# Nanobody substitutions against an Arsenicicoccus acetyltransferase

The site on this GNAT family N-acetyltransferase from Arsenicicoccus mixes acidic side chains with nonpolar ones, mostly along strands and a loop. A binder has to cover the nonpolar surface without stripping water from charged groups and leaving them unpaired.

Target sequence: MTDVQVTNNPEQHRYEARIDGELAGFAEYQLTDDLAEFTHTEVDPAFEGKGVGSALARYGLDDVREQGTRKVKPTCPFIKGWIERHREYEPLVYGG

Starting nanobody (VHH) sequence: QVQLVESGGGLVQAGGSLRLSCAASGSSSGFASMGWYRQAPGKQREVVATSSVLFPTKYADSVKGRFTISRDNDKNTVDLQMNNLKPEDTADYYCRASDYGYGAGGPSYWGQGTQVTVSS

Folding the sequences together gives this model.
């Protein structure tokens, strides 16, 4: 059973995914008062196929929605594509 | 176009050493990650070692302490020093590289492989 743990690291401006305590991936962001821009997503190839990218996208988008102060600007191709496949997040997108 | 060429495989006695080398060419943006994978007959391909500018170096548990990955970014090469080889290390060894600027689901590239056989 693969258990992907995602946390926010505000000092590094990124969400971080861990498996068994090892950093498996991250989703970087830049914040303004009203925007959360998701700029870059990386998954360690050693952890490929374990749902790391999806966990980062889901957690990060849910976190922005729950805080309720920002819209999302998905300049990262992975997050942009993930939102296109998960249309429940489209209202969260800036200009959407 | 990206090309990866492995070398250094061969037949070796248990307890011996080999050094694999992989030369990568054709990327204008560089490679975020390079690594070695292996596939034994009848088994799935598994990660052996990875070297990344973004993540700590990682080794499969079965090779820790025996294998060392090293990378030369100027030459776009990645080597795998394999010491204290065991018959279970017998496999085709593949080099993998991923271009800079792509995240999850972005392109990665594979070499053709080099055979390592460890005899007891």
């Amino acid at each position: 059973m693969t258990d992907v743990q995602v946390t926010n690291n505000p000092e590094q401006h990124r969400y971080e995914a861990r498996i068994d305590g090892e950093l498996a991936g991250f989703a970087e962001y830049q914040l303004t008062d009203d925007l959360a821009e998701f700029t870059h997503t990386e998954v360690d190839p050693a952890f490929e196929g374990k749902g790391v990218g999806s966990a980062l996208a889901r957690y990060g988008l849910d976190d922005v929605r729950e805080q309720g102060t920002r819209k999302v600007k998905p300049t990262c191709p992975f997050i942009k594509g993930w939102i296109e496949r998960h249309r429940e997040y489209e209202p969260l997108v800036y200009g959407g | 176009q990206v090309q990866l060429v492995e070398s250094g495989g061969g037949l070796v006695q248990a307890g011996g050493s080999l050094r694999l080398s992989c030369a990568a060419s054709g990327s204008s943006s560089g490679f975020a990650s390079m690594g070695w994978y292996r596939q034994a007959p009848g088994k799935q391909r598994e990660v052996v070692a990875t070297s990344s500018v973004l993540f700590p170096t990682k080794y499969a548990d079965s090779v820790k302490g025996r294998f060392t990955i090293s990378r030369d970014n100027d030459k776009n090469t990645v080597d795998l020093q394999m010491n204290n080889l065991k018959p279970e290390d017998t496999a085709d060894y593949y080099c993998r590289a991923s271009d800079y600027g792509y995240g999850a689901g972005g392109p990665s590239y594979w070499g053709q492989g080099t055979q390592v056989t460890v005899s007891s």

All structures and binding effects here are predicted by computation, not measured. Numbering is sequential along each chain and follows no antibody scheme. Every substitution is in the binder and is made on the template, the best design so far.

## The CDR3 and CDR2 contacts

Variant 1 is S98->E/A104->R in CDR3, where S98 grazes target P45 and A104 lightly touches target T41 and F78. It is inferior by the score. No reliable pose emerges, so contacts cannot show which of the larger, charged side chains is responsible.

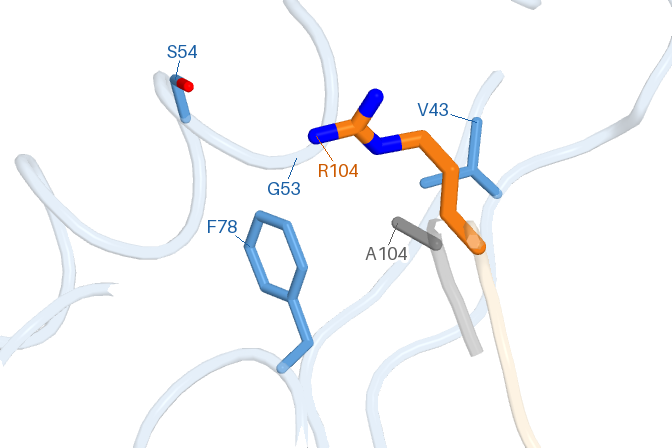
A104->R near target V43, G53, S54 and F78, with the old side chain gray, the new one orange and target residues blue. Dashes in these pictures mark polar contacts in a single prediction; some don't hold up in repeat predictions, and the text doesn't count them.

Variant 2 combines F55->S/Y102->E. In CDR2, F55 lies against target L23, A24, G25, F26, E42, V43 and D44, while Y102 in CDR3 only brushes target T41 and E42. By the score, the pair is inferior to the template. The binder cannot be placed with confidence; losing the ring's broad contact is a plausible cause, but the substitutions are not separated.

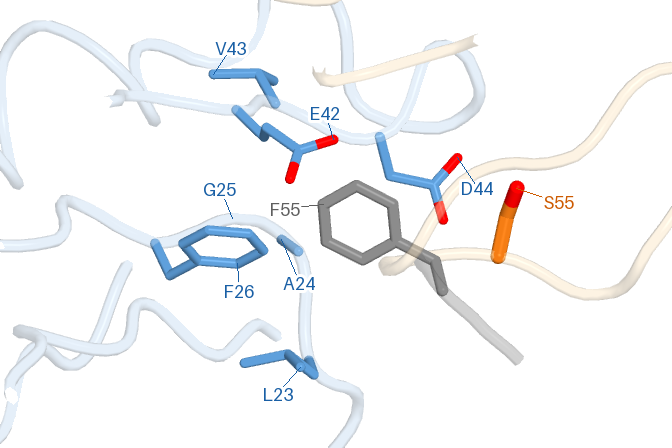
F55->S beside target L23 to F26 and E42 to D44.

Variant 3, F55->Y, adds a hydroxyl to that same broadly packed ring. This too is inferior, and its pose is uncertain. A possible reason is that the patch offers the hydroxyl neither room nor a hydrogen-bond partner.

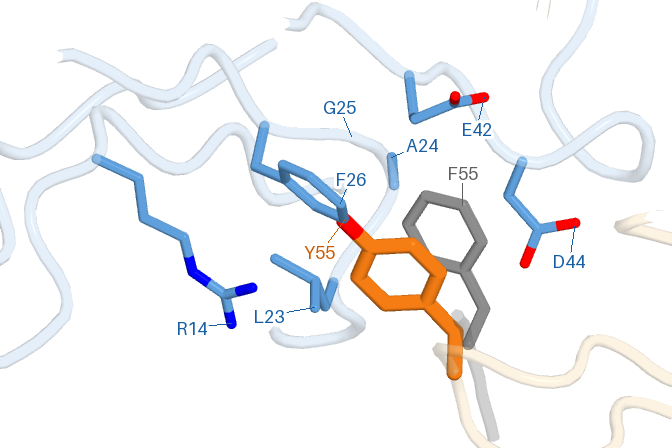
F55->Y laid onto the template's pose, among target residues including R14, L23, F26 and E42.

Variant 4 makes T50->H in CDR2, where threonine just reaches target D44 and A46. Histidine proves inferior by the score. Its ring may crowd the target loop, though there is no dependable pose to confirm this.

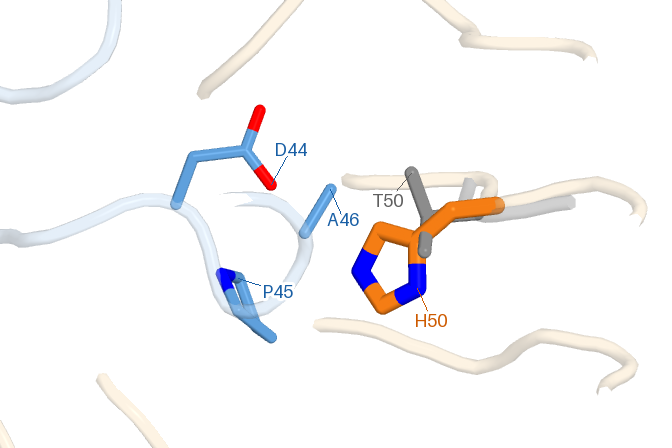
T50->H next to target D44, P45 and A46.

## CDR2 and the surface around target L23 and D44

Variant 5 is A32->S/K58->R. A32 in CDR1 has no stable target contact. K58 in CDR2 rests against target E22, D44 and F47, forms a salt bridge with D44 and hydrogen-bonds to the backbone of target L23. The variant is superior by the score, and both substitutions enter the template.

R58 keeps the backbone bond, pairs with both E22 and D44, and lies against target A46 and F47. S32 makes no lasting contact, but binder A104 gains a backbone-to-backbone hydrogen bond with target T41. Arginine's broad guanidinium group may span two carboxylates more easily than lysine's amine, although neither substitution can take sole credit.

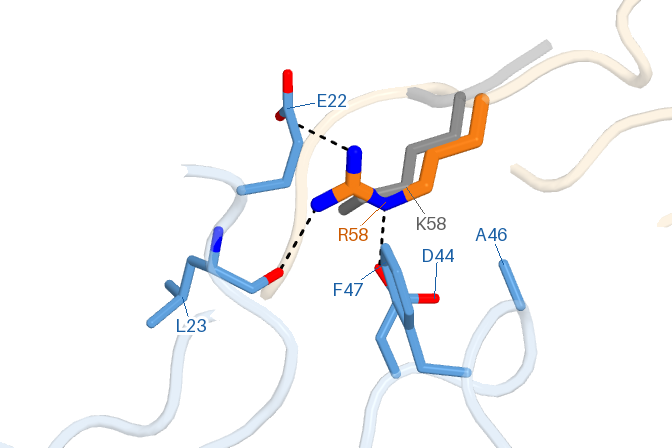
K58->R with target E22, L23, D44, A46 and F47.

Variant 6, L54->F/F55->L, exchanges two neighbors: L54 leans on target E42, and F55 covers target L23 to F26 and E42 to D44. The exchange is inferior by the score. F54 reaches target F26, H40 and E42, but L55 retains only L23, F26 and D44. The packing lost at 55 probably outweighs any gained at 54.

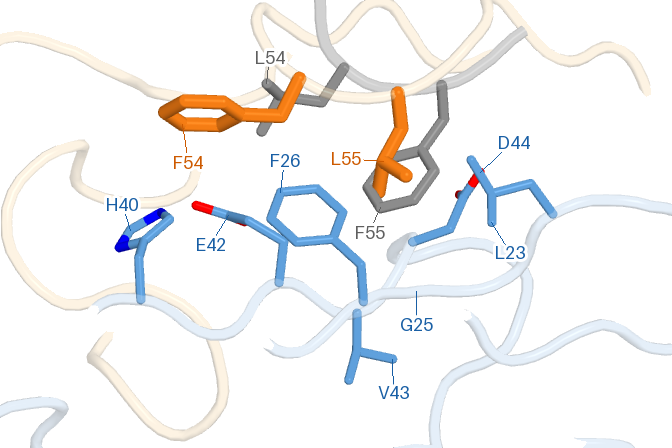
L54->F/F55->L against target residues including L23, F26, H40, E42 and D44.

Variant 7 carries R58->K/G101->Y. R58 bridges target E22 and D44, whereas G101 in CDR3 has no regular partner. The score is about level, and the template stands. K58 keeps the D44 salt bridge and the packing against A46 and F47 but loses the links to E22 and L23, while Y101 skims target H40. Either tyrosine compensates, or arginine matters less than its contacts suggest.

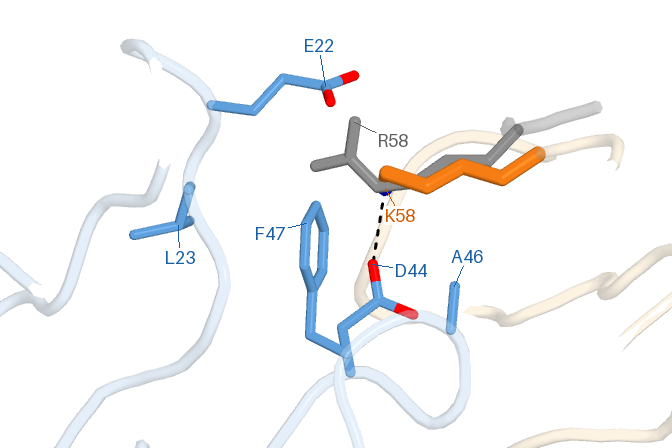
R58->K with target E22, L23, D44, A46 and F47.

Variant 8, F55->L/Y100->F, alters the broadly packed CDR2 ring and a CDR3 tyrosine that grazes target E42. The result is inferior by the score. L55 again holds only target L23, F26 and D44, and F100 lightly touches H40 and E42. Elsewhere, binder S32 gains a hydrogen bond to target E42 and binder Y102 meets target P77, while binder L54 loses its E42 packing. Both variants containing L55 are inferior, which suggests that leucine cannot match a flat ring here.

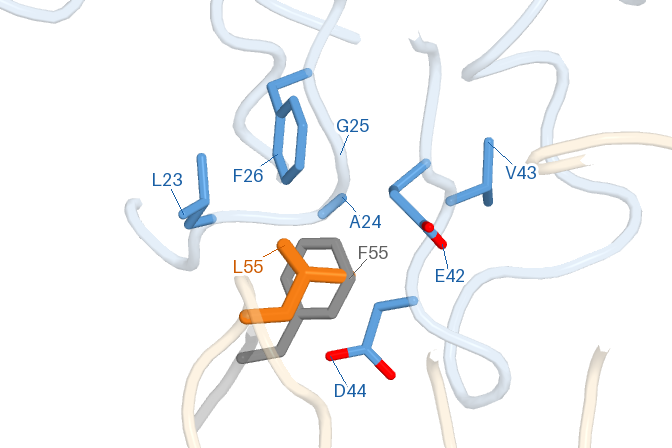
F55->L beside target L23 to F26 and E42 to D44.

## CDR3 glycines and the flanks of CDR2

Variant 9 makes G103->S at a glycine in marginal contact with target T41 and E42. It is comparable to the template by the score and is not kept. Serine only brushes target V43, apparently trading one faint contact for another.

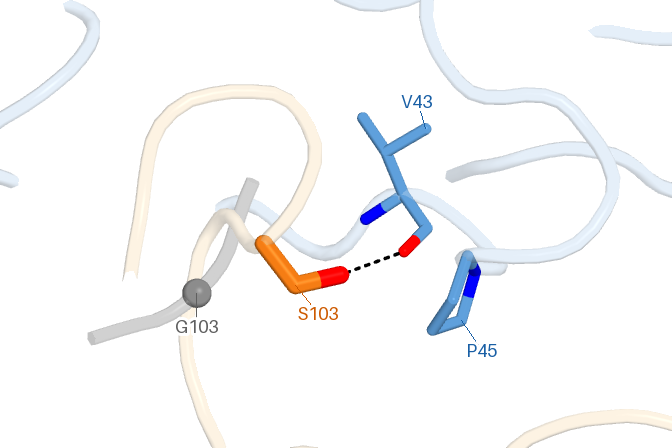
G103->S near target V43 and P45, with the old binder laid onto the new pose.

Variant 10 is R58->Y/G105->E. R58 links to target E22, D44 and the L23 backbone, while G105 has no persistent contact. This variant is far inferior by the score and yields no trustworthy pose. Removing a positive charge and adding a negative one probably suits this acidic site poorly, though the two effects cannot be separated.

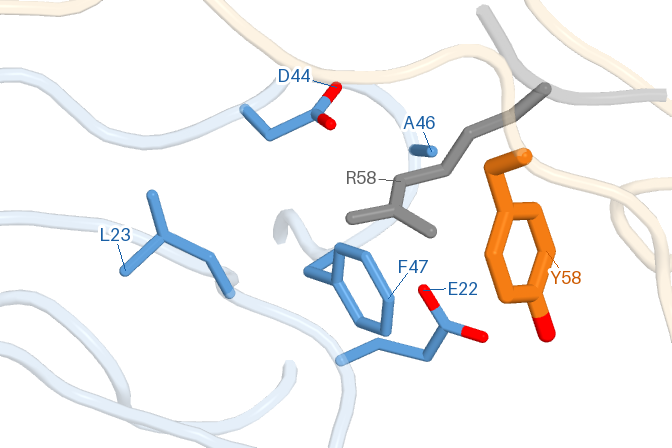
R58->Y with target E22, L23, D44, A46 and F47.

Variant 11 joins D99->P/G103->S; D99 does not steadily engage the target, and G103 skims target T41 and E42. The score is essentially unchanged, so the template stays. S103 now rests against target F78 without evident benefit, and P99 finds no partner.

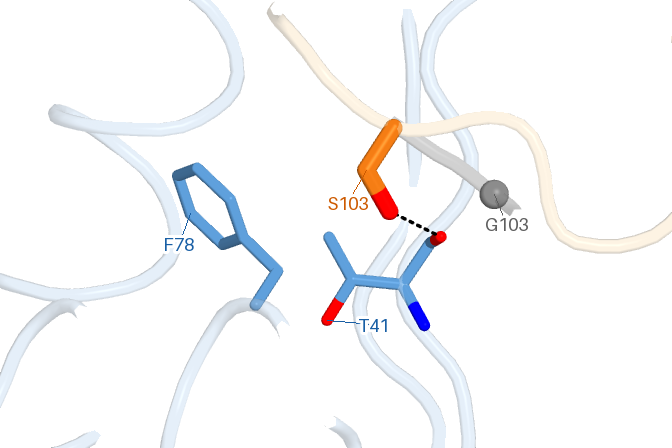
G103->S near target T41 and F78, with the old binder laid onto the new pose.

Variant 12, V53->I/D99->P, changes a CDR2 residue and a CDR3 residue that both lack stable target contacts. The pair is superior by the score and becomes the template. Neither new residue engages the target, so contacts do not explain the gain. Isoleucine might improve the binder's internal packing, and proline removes a negative charge and may stiffen CDR3, but neither is tested alone.

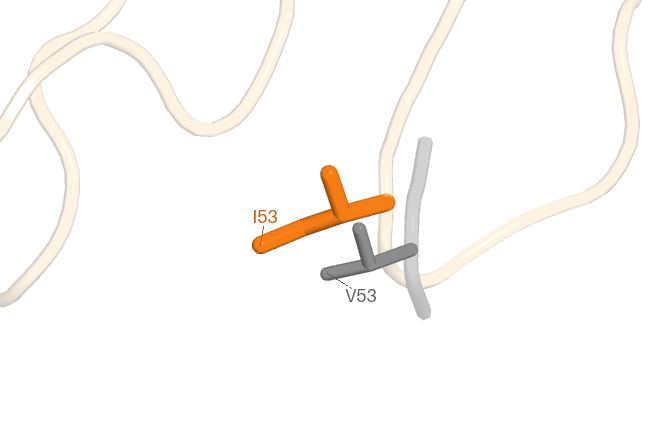
V53->I, with no target residue close enough to draw.

Variant 13 makes L54->F alone, replacing the leucine that leans on target E42. By the score it is superior, and F54 is carried forward. The ring keeps E42 and adds target F26 and H40, likely extending the packed surface beside binder F55. This supports the inference that variant 6 suffers from losing F55.

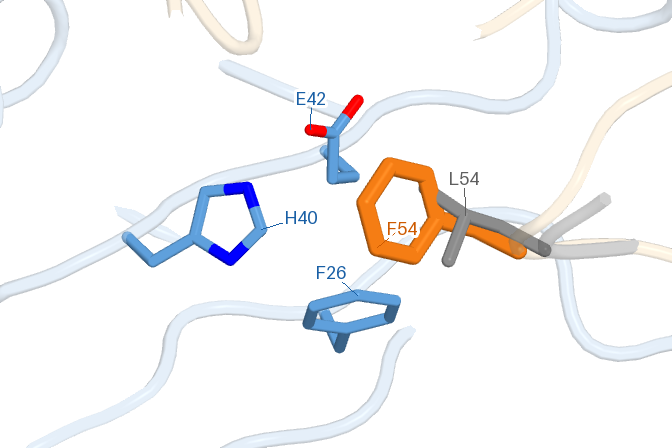
L54->F against target F26, H40 and E42.

## CDR3 along target T41

Variant 14 is A104->S. The alanine sits against target T41, E42 and F78, with its backbone hydrogen-bonded to that of T41. Serine is inferior by the score. It keeps the backbone bond and E42 contact, and adds packing against target V43 and a hydrogen bond to that residue's backbone; binder R58 also settles against target D44. However, packing against T41 and F78 is lost, and the new bond may not repay the cost of taking a hydroxyl out of water.

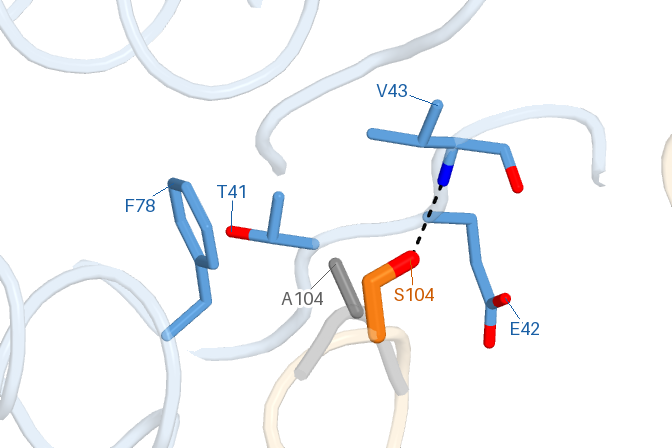
A104->S with target T41, E42, V43 and F78.

Variant 15 combines Y102->M/A104->T. Y102 has no consistent contact in this template, and A104 meets target T41, E42 and F78. The combination scores as inferior. M102 grazes target P77, while T104 hydrogen-bonds to the backbones of target T41 and V43 and lies against E42, V43 and F78. Since F78 contact survives here, a poorly tolerated hydroxyl fits both serine and threonine better as an explanation, although M102 may contribute.

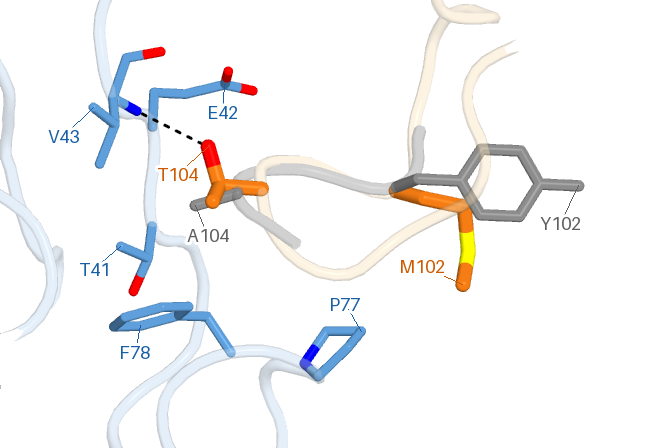
Y102->M/A104->T with target T41, E42, V43, P77 and F78.

Variant 16 is G30->S/G103->S. G30 in CDR1 makes no sustained contact, and G103 lightly touches target H40, T41 and E42. The variant is far inferior by the score. S30 still has no partner, S103 brushes T41 and V43, and binder A104 loses its backbone bond to T41. Binder R58 and Y100 gain packing against target D44 and H40 respectively, and the backbone of binder G101 bonds to target E42. A rearranged CDR3 may be the cause, but G103->S alone is neutral on an earlier template and cannot simply be blamed.

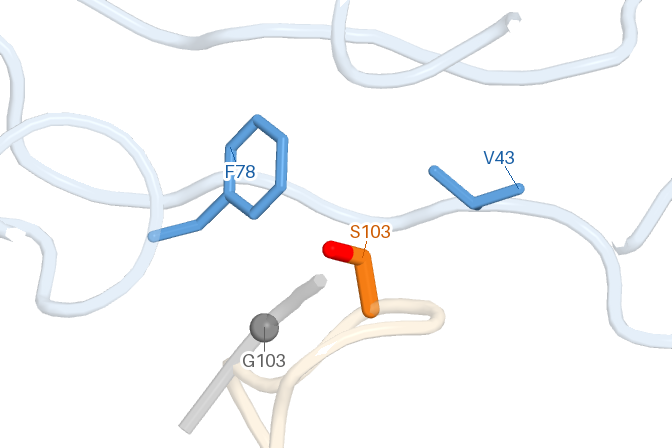
G103->S near target V43 and F78, with the old binder laid onto the new pose.

## The whole interface

The best design is variant 13, which carries A32->S/V53->I/L54->F/K58->R/D99->P. It is far superior to the start by the score, and its interface is predicted with confidence.

Final sequence: QVQLVESGGGLVQAGGSLRLSCAASGSSSGFSSMGWYRQAPGKQREVVATSSIFFPTRYADSVKGRFTISRDNDKNTVDLQMNNLKPEDTADYYCRASPYGYGAGGPSYWGQGTQVTVSS

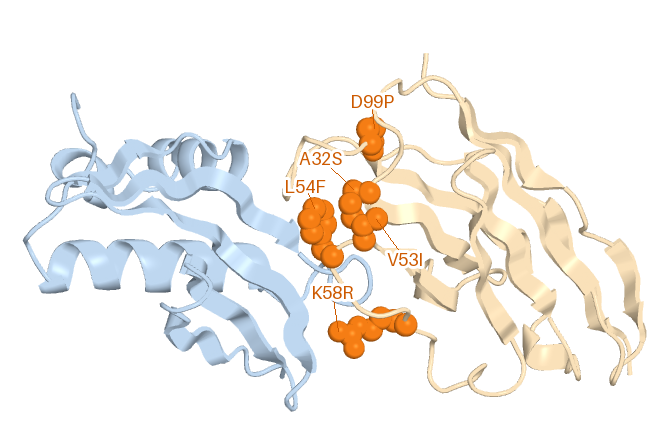
The final complex, with the target pale blue, the binder pale orange and side chains that differ from the start as orange spheres.

The predictions favor adjacent phenylalanines in CDR2, with F55 covering target L23 to F26 and E42 to D44, and F54 reaching target F26, H40 and E42. Positive side chains meet the surrounding acids: binder R58 pairs with target E22 and D44, though lysine may also serve, and binder R96, never varied, pairs with target E48. At binder position 104, the predictions favor a small, nonpolar alanine whose backbone bonds to that of target T41.

They disfavor serine, leucine or tyrosine at binder position 55, histidine at 50, and polar or bulky side chains at 104. Trading positive charge for negative and disturbing the backbone bond to T41 also appear costly, although several of these warnings rest on paired substitutions.